User: What is the target, and where is its site?

Advisor: It is a bacterial capsular biosynthesis protein, or possibly one domain of it. The site spans strands near the N-terminus, a charged patch and a partly hydrophobic helix near the C-terminus.

User: The starting design is a 71-residue minibinder.

Target: MPQDKELYLPIHVGCEGKKDLGFQGDNTGDNISVLNPYYCELTGLYWAWKNLECDYLGLVHYRRYFTKKAGSYNDSINIDAVILDKDDIEKMLEVSNVIVPKKRKYYIETLYSHYAHTLDGSHLDLARKMIEEKNPEYLASFDKVMKQRSGYMFNMFIMKKELADDYFTWLFPILGSMYECMDLSDSTPFEARLFGRVSELLFNVWLVKNNLTPTEAHFMYMEKVNLLKKGLSFLQAKFLGKKYGKSF

Binder: MKEPIDPGGGKFEDDDGNELKTLEELQNYFKDKRDLDLSEEEAKLFVNYAKEAADDYYSNDDFKYLLLIKQ

This is the structural model for those sequences.
Amino acid sequence: MPQDKELYLPIHVGCEGKKDLGFQGDNTGDNISVLNPYYCELTGLYWAWKNLECDYLGLVHYRRYFTKKAGSYNDSINIDAVILDKDDIEKMLEVSNVIVPKKRKYYIETLYSHYAHTLDGSHLDLARKMIEEKNPEYLASFDKVMKQRSGYMFNMFIMKKELADDYFTWLFPILGSMYECMDLSDSTPFEARLFGRVSELLFNVWLVKNNLTPTEAHFMYMEKVNLLKKGLSFLQAKFLGKKYGKSF
Amino acid sequence: MKEPIDPGGGKFEDDDGNELKTLEELQNYFKDKRDLDLSEEEAKLFVNYAKEAADDYYSNDDFKYLLLIKQ
């Protein structure tokens, strides 16, 4: 865990009704903490939007951080030496409005087709419908992003607070309208998390529509991640009737 | 030319500790160790889903926290 708690504030997301971890919860003030099974990390962002005063806002996972340089995890890493500090972030935000992770490439898949192979493409068709009803000026950008073969994922970013507030003001009503229209009573936990997954793509739509050119930053897991094992486990779950492991 | 894999912060490592850095090395792994002849397209799809699986694992933790970066 980072030592600078003023810069890196731990937040317990989906904390309503859960064991106290001793961190700031997303269940105070104006909040949607109970929606965490659907919204994932977005319940923490919603809390920050409504309750937090700051000059800039970002989100990272406790095991995945923006770093000063490219690298791989090893047990000798001092996390506070490798992650972005205040001066790094301020300097980067002087050059660009938004800091994002390096673009994820999907090779032969479009962002739409990758989503549809993992979940249900009708979720994106519904998102398009909600955009058409609320913000039709975003449709061209939505359709462009759906045909891309790369994008900025993880719901990870750092941007000035007023820009983040603008994004949330657009994002959350769209997700809310989707939520109101959907019957989720038969969803698995994995399927229920669709709103967190749709928001990854909608972030790219928002960047395109607003002509934002983000700065890509390096990122690193603060643990060893063996992608071969993860991919093999996924194939077993998909093709042999086995689930993903508990962390899917 | 051998197309490099973008590991996205992790790595593809076999049971012997060898890092697989290209799509060809990944195809060779599947042929040699799994008796599977993957096309280049299938190897690319495997990379996509391996990264997807890695990203999703912590979304299911009961004691999940995140870090808000603020000033």

Advisor: All structures and binding outcomes here are computed predictions, with no measurements behind them.

User: G9V/K11V/A50W would impair recognition of the target. True?

Advisor: True, predicted recognition is impaired. Binder V9 gains packing against target Y221 and L227, and V11 keeps its backbone hydrogen bonds. Where A50 meets only target L227, tryptophan also reaches L228, L232 and L235. The pose shifts, perhaps to fit that bulk. The starting design remains the reference, the base for further mutations.

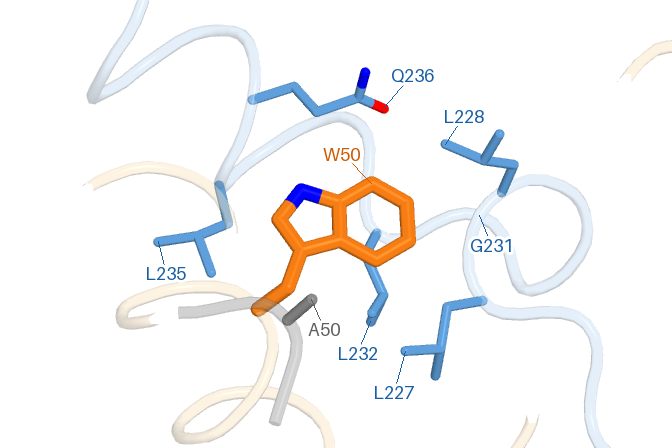
A50W beside target L227, L228, L232 and L235, with the old side chain gray, the new orange and target residues blue. These views use one predicted model apiece and draw its polar contacts as dashes; the text goes by what most predictions agree on, which may be fewer bonds.

User: How's binding affected by N60S?

Advisor: Positively, in the prediction. At the end of the binder's second helix, asparagine hydrogen-bonds to target R193 and touches S247, whereas serine only grazes R193. The binder's strand also changes its pairing, with L66 leaving target I11 for V60. These contacts don't clearly explain the gain, but this mutant becomes the reference.

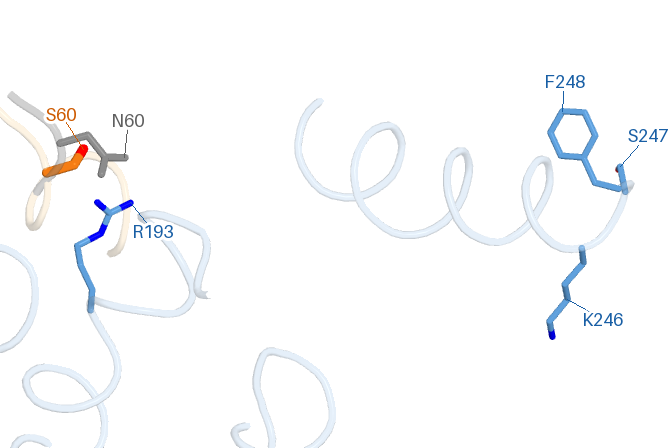
N60S near target R193 and S247.

User: If D6L/E13H/E52Y were built, would it beat the reference?

Advisor: Probably not; it is predicted to fall short. Binder L6 reaches target L227, and H13 retains the backbone bond to N226. In the second helix, Y52 trades a hydrogen bond to target H114 and a salt bridge with R197 for packing against F190, R197 and F234. The ring may suit this spot poorly, though its effect isn't isolated.

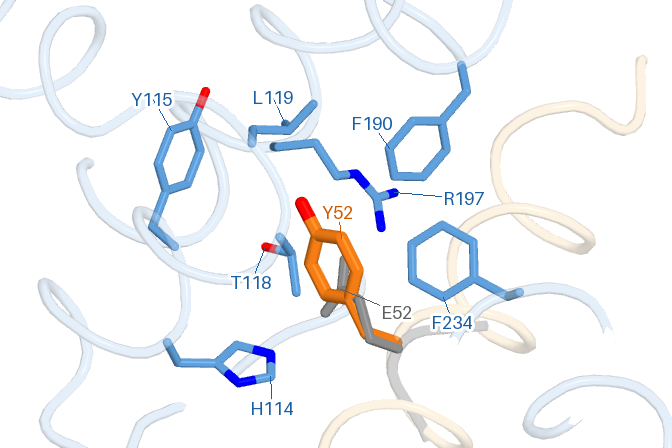
E52Y among target H114, T118, F190, R197 and F234.

User: How would you characterise the impact of E13P/I69V on the bound state?

Advisor: The modelled bound state is destabilised. In the binder's loop, proline, which lacks a backbone NH, touches target N226 but loses the hydrogen bond. In its strand, V69 loses isoleucine's backbone pairing with target L7 and packing against L9 and C54. Either loss could matter.

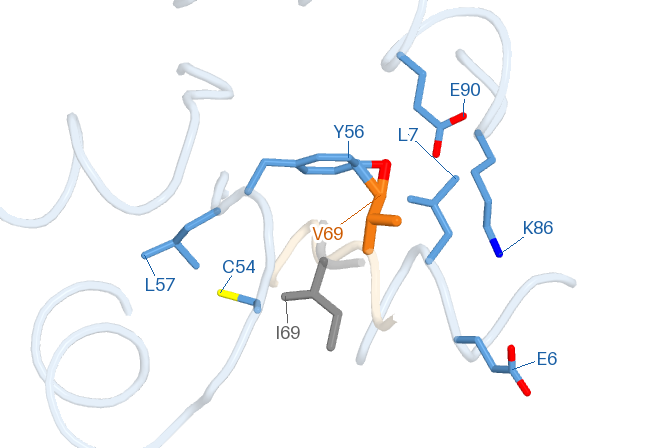
I69V near target L7, C54 and Y56.

User: True or false: G10I/D14W/L66F would boost affinity.

Advisor: False; predicted affinity drops sharply. Binder I10 settles against target Y221 and L227, W14 makes little contact, and F66 keeps its backbone pairing with target V60. However, binder K11 and E13 lose backbone bonds to target L227 and N226, suggesting that added packing cannot compensate for a disturbed loop.

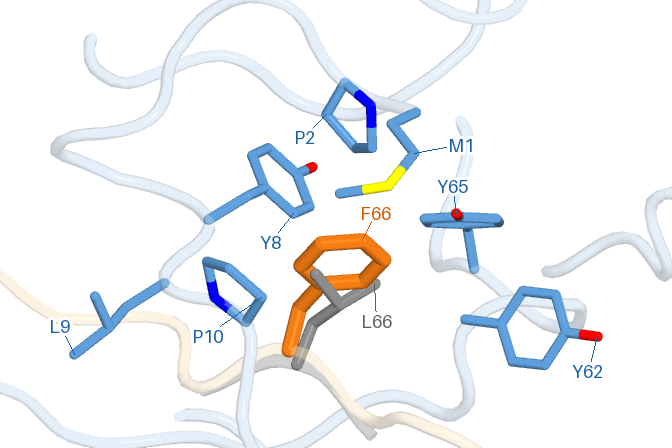
L66F among target P2, Y8, P10, Y62 and Y65.

User: Is E13Q/D55L expected to keep, gain or lose binding?

Advisor: It is expected to lose a great deal. Binder Q13 preserves the backbone bond to target N226. In the second helix, L55 still touches target F154 but cannot form aspartate's salt bridge with R104, which seems the likelier cause.

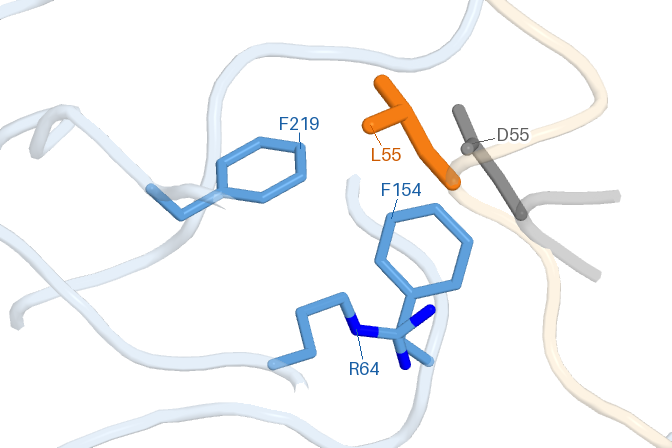
D55L near target R64, F154 and F219, with the old binder overlaid on the new pose.

User: K51L would impair recognition. True?

Advisor: Not true; predicted recognition stays about steady. Leucine removes a positive charge beside target R104, keeps that packing and reaches L227. Binder Y49 loses its hydrogen bond to target H117, possibly offsetting any benefit. The reference keeps K51.

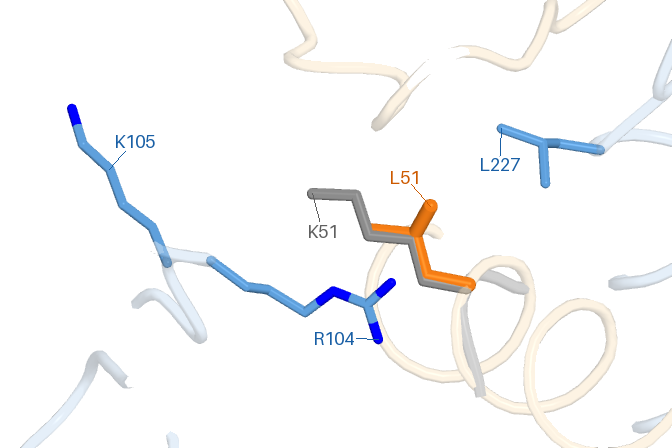
K51L beside target R104, K105 and L227.

User: How's binding affected by G8D/F46L/N48V?

Advisor: Negatively, as modelled. Binder D8 gains a salt bridge with target R104. But where F46 covers target L228, G231, L232 and L235, leucine retains only L235, and V48 forfeits asparagine's hydrogen bonds to target Y106 and E109. The helix plausibly loses more than the loop gains.

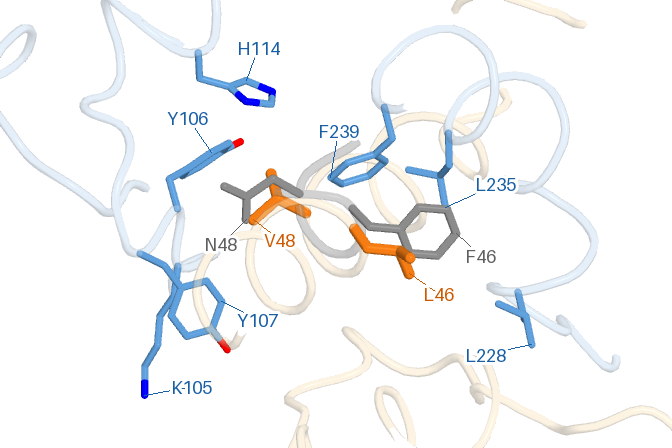
N48V and F46L near target Y106, Y107, L228 and L235.

User: Would G9L/K11T/A53L, if built, bind better than the reference?

Advisor: Probably not; its computed binding is weaker. Binder L9 gains packing along target F219, M220 and Y221, while T11 keeps the backbone bonds and L53 meets the same target residues as alanine, K230 and F234. Binder Y49 loses its contact with target H114 and hydrogen bond to H117, which may contribute.

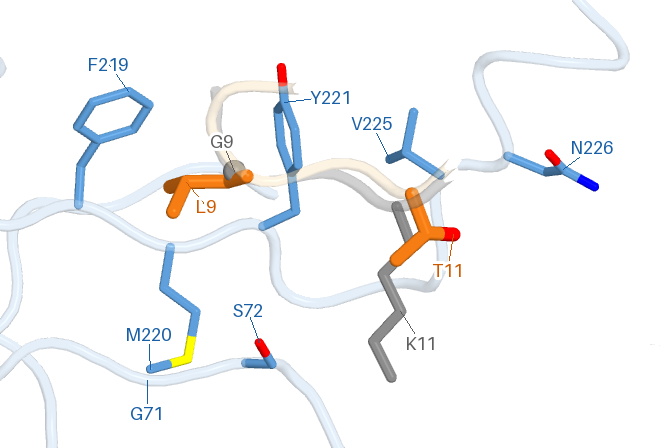
K11T and G9L near target F219, M220, Y221 and V225.

User: What does K51S do to the bound state?

Advisor: It is predicted to destabilise it. Serine still touches target R104, without lysine's charge repulsion. Since leucine also removes the charge and holds level, side-chain size may matter here.

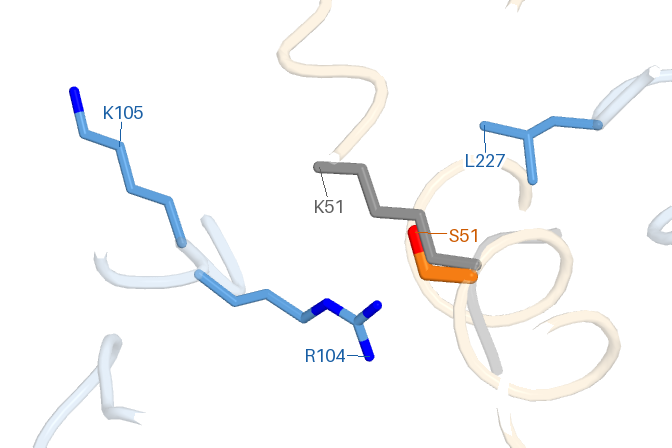
K51S beside target R104, K105 and L227.

User: True or false: K11V/L66I/L68I would raise affinity.

Advisor: True, predicted affinity goes up. Binder V11 adds packing against target K224, and the strand changes partners. Position 66 switches its backbone pairing from target V60 to L9 and nestles against I11 and A48; position 68 switches from target G58 to L7 and contacts L9 and L52. Beta-branched residues favor extended backbones, a possible reason, though no mutation earns sole credit. All three enter the reference.

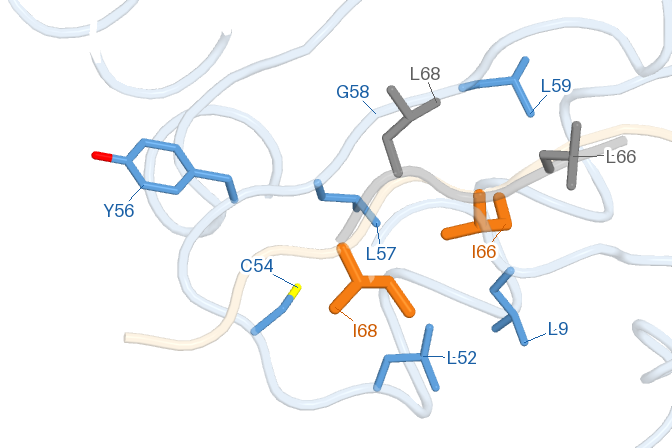
L66I and L68I near target L9, L52 and G58.

User: Should L36M/L45E/K51G keep, gain or lose binding?

Advisor: It is expected to lose binding. Binder M36 reaches target L240, but E45 gives up leucine's packing against target I108 and E109, and G51 swaps side-chain packing against target R104 for a backbone hydrogen bond. An acid near E109 and a flexible glycine within a helix could both be costly.

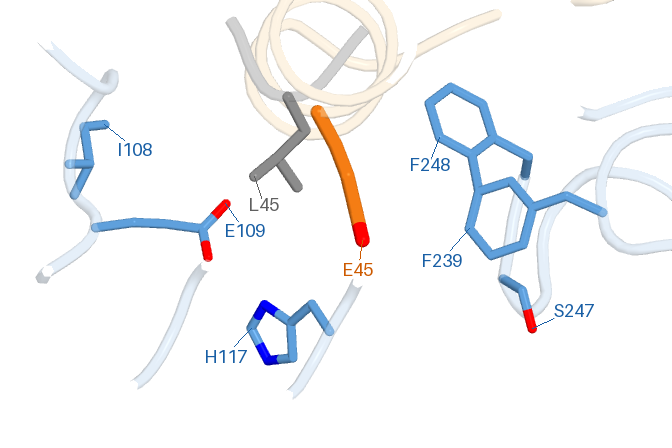
L45E near target I108, E109, H117 and F239.

User: K51E/D55Y/F63W would impair recognition. True?

Advisor: True, and severely, by prediction. Binder E51 gains a salt bridge with target R104 while Y55 loses one. W63 abandons phenylalanine's packing against target H12, L21, F23 and Y62, and its backbone pairs with V13 instead of Y62. The pose shifts too, so the damage is hard to apportion.

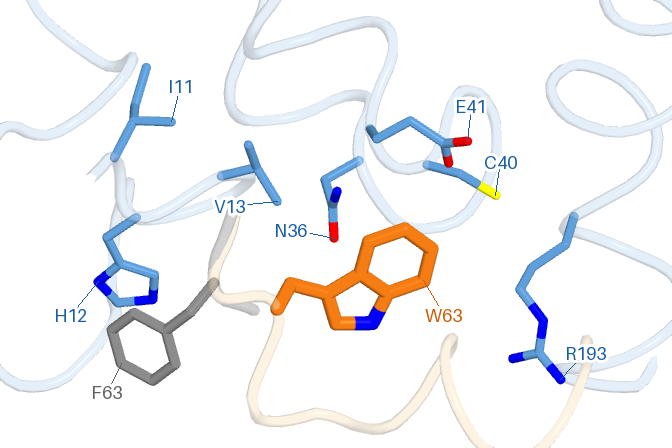
F63W near target I11, H12 and V13.

User: How's binding affected by K64V?

Advisor: It isn't, really, in the prediction. Valine keeps the strand's backbone bond to target I11 and packing against V13, E41 and L59, losing H61. Lysine's charge appears dispensable, but the reference stays unchanged.

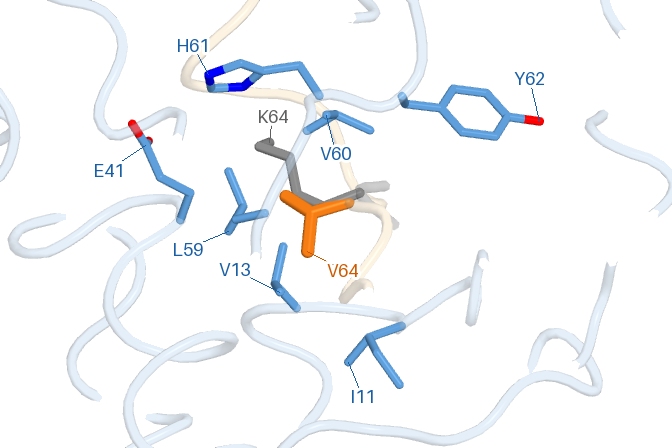
K64V among target I11, V13, E41, L59 and H61.

User: Assuming E52V/Y58I were built, would it beat the reference?

Advisor: Most likely, yes, the predictions say. Binder V52 exchanges glutamate's polar bonds for packing against target H114, F190 and F234, still touching T118. A compact hydrophobe may fit there better than tyrosine. I58 keeps target H61, R63 and Y221, adds R64 and loses V225, while binder Y57 takes over the hydrogen bond to target E223. Both mutations are kept, their separate effects unknown.

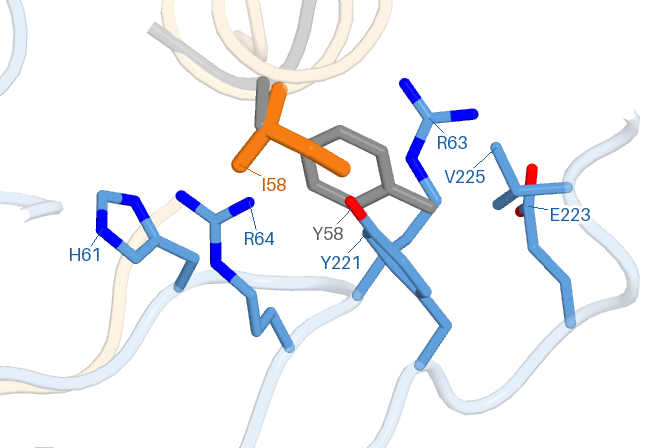
Y58I among target H61, R63, R64, Y221 and E223.

User: Which design is best overall?

Advisor: K11V/E52V/Y58I/N60S/L66I/L68I, which is predicted to bind far better than the start, with a confidently modelled interface.

Sequence: MKEPIDPGGGVFEDDDGNELKTLEELQNYFKDKRDLDLSEEEAKLFVNYAKVAADDYISSDDFKYILIIKQ

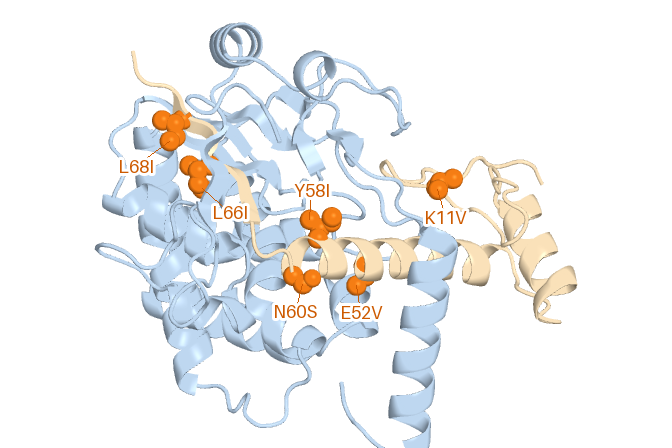
The final complex, with the target pale blue, the binder pale orange and mutated side chains as orange spheres.

User: What does this target want from a binder?

Advisor: The predictions favor backbone pairing at both ends. Binder V11 and E13 hold target V225 to L227, while a strand carrying F63, Y65, I66, L67, I68 and I69 lays aromatic and aliphatic side chains against the target's N-terminal region.

Between them, the favored helix presents aromatic F46 to target leucines, hydrogen-bonding N48 and Y49 to target E109, and acidic D55 and D56 to target arginines. It has compact hydrophobes at 52 and 58 and a small serine at 60. Leucine at 51 and valine at 64 are tolerated.

The predictions disfavor serine at binder position 51. Less certainly, because these mutations come in groups, they argue against bulk at 9, 10, 50 and 53, proline at 13, an acid at 45, tryptophan at 63, and replacing F46, N48 or D55.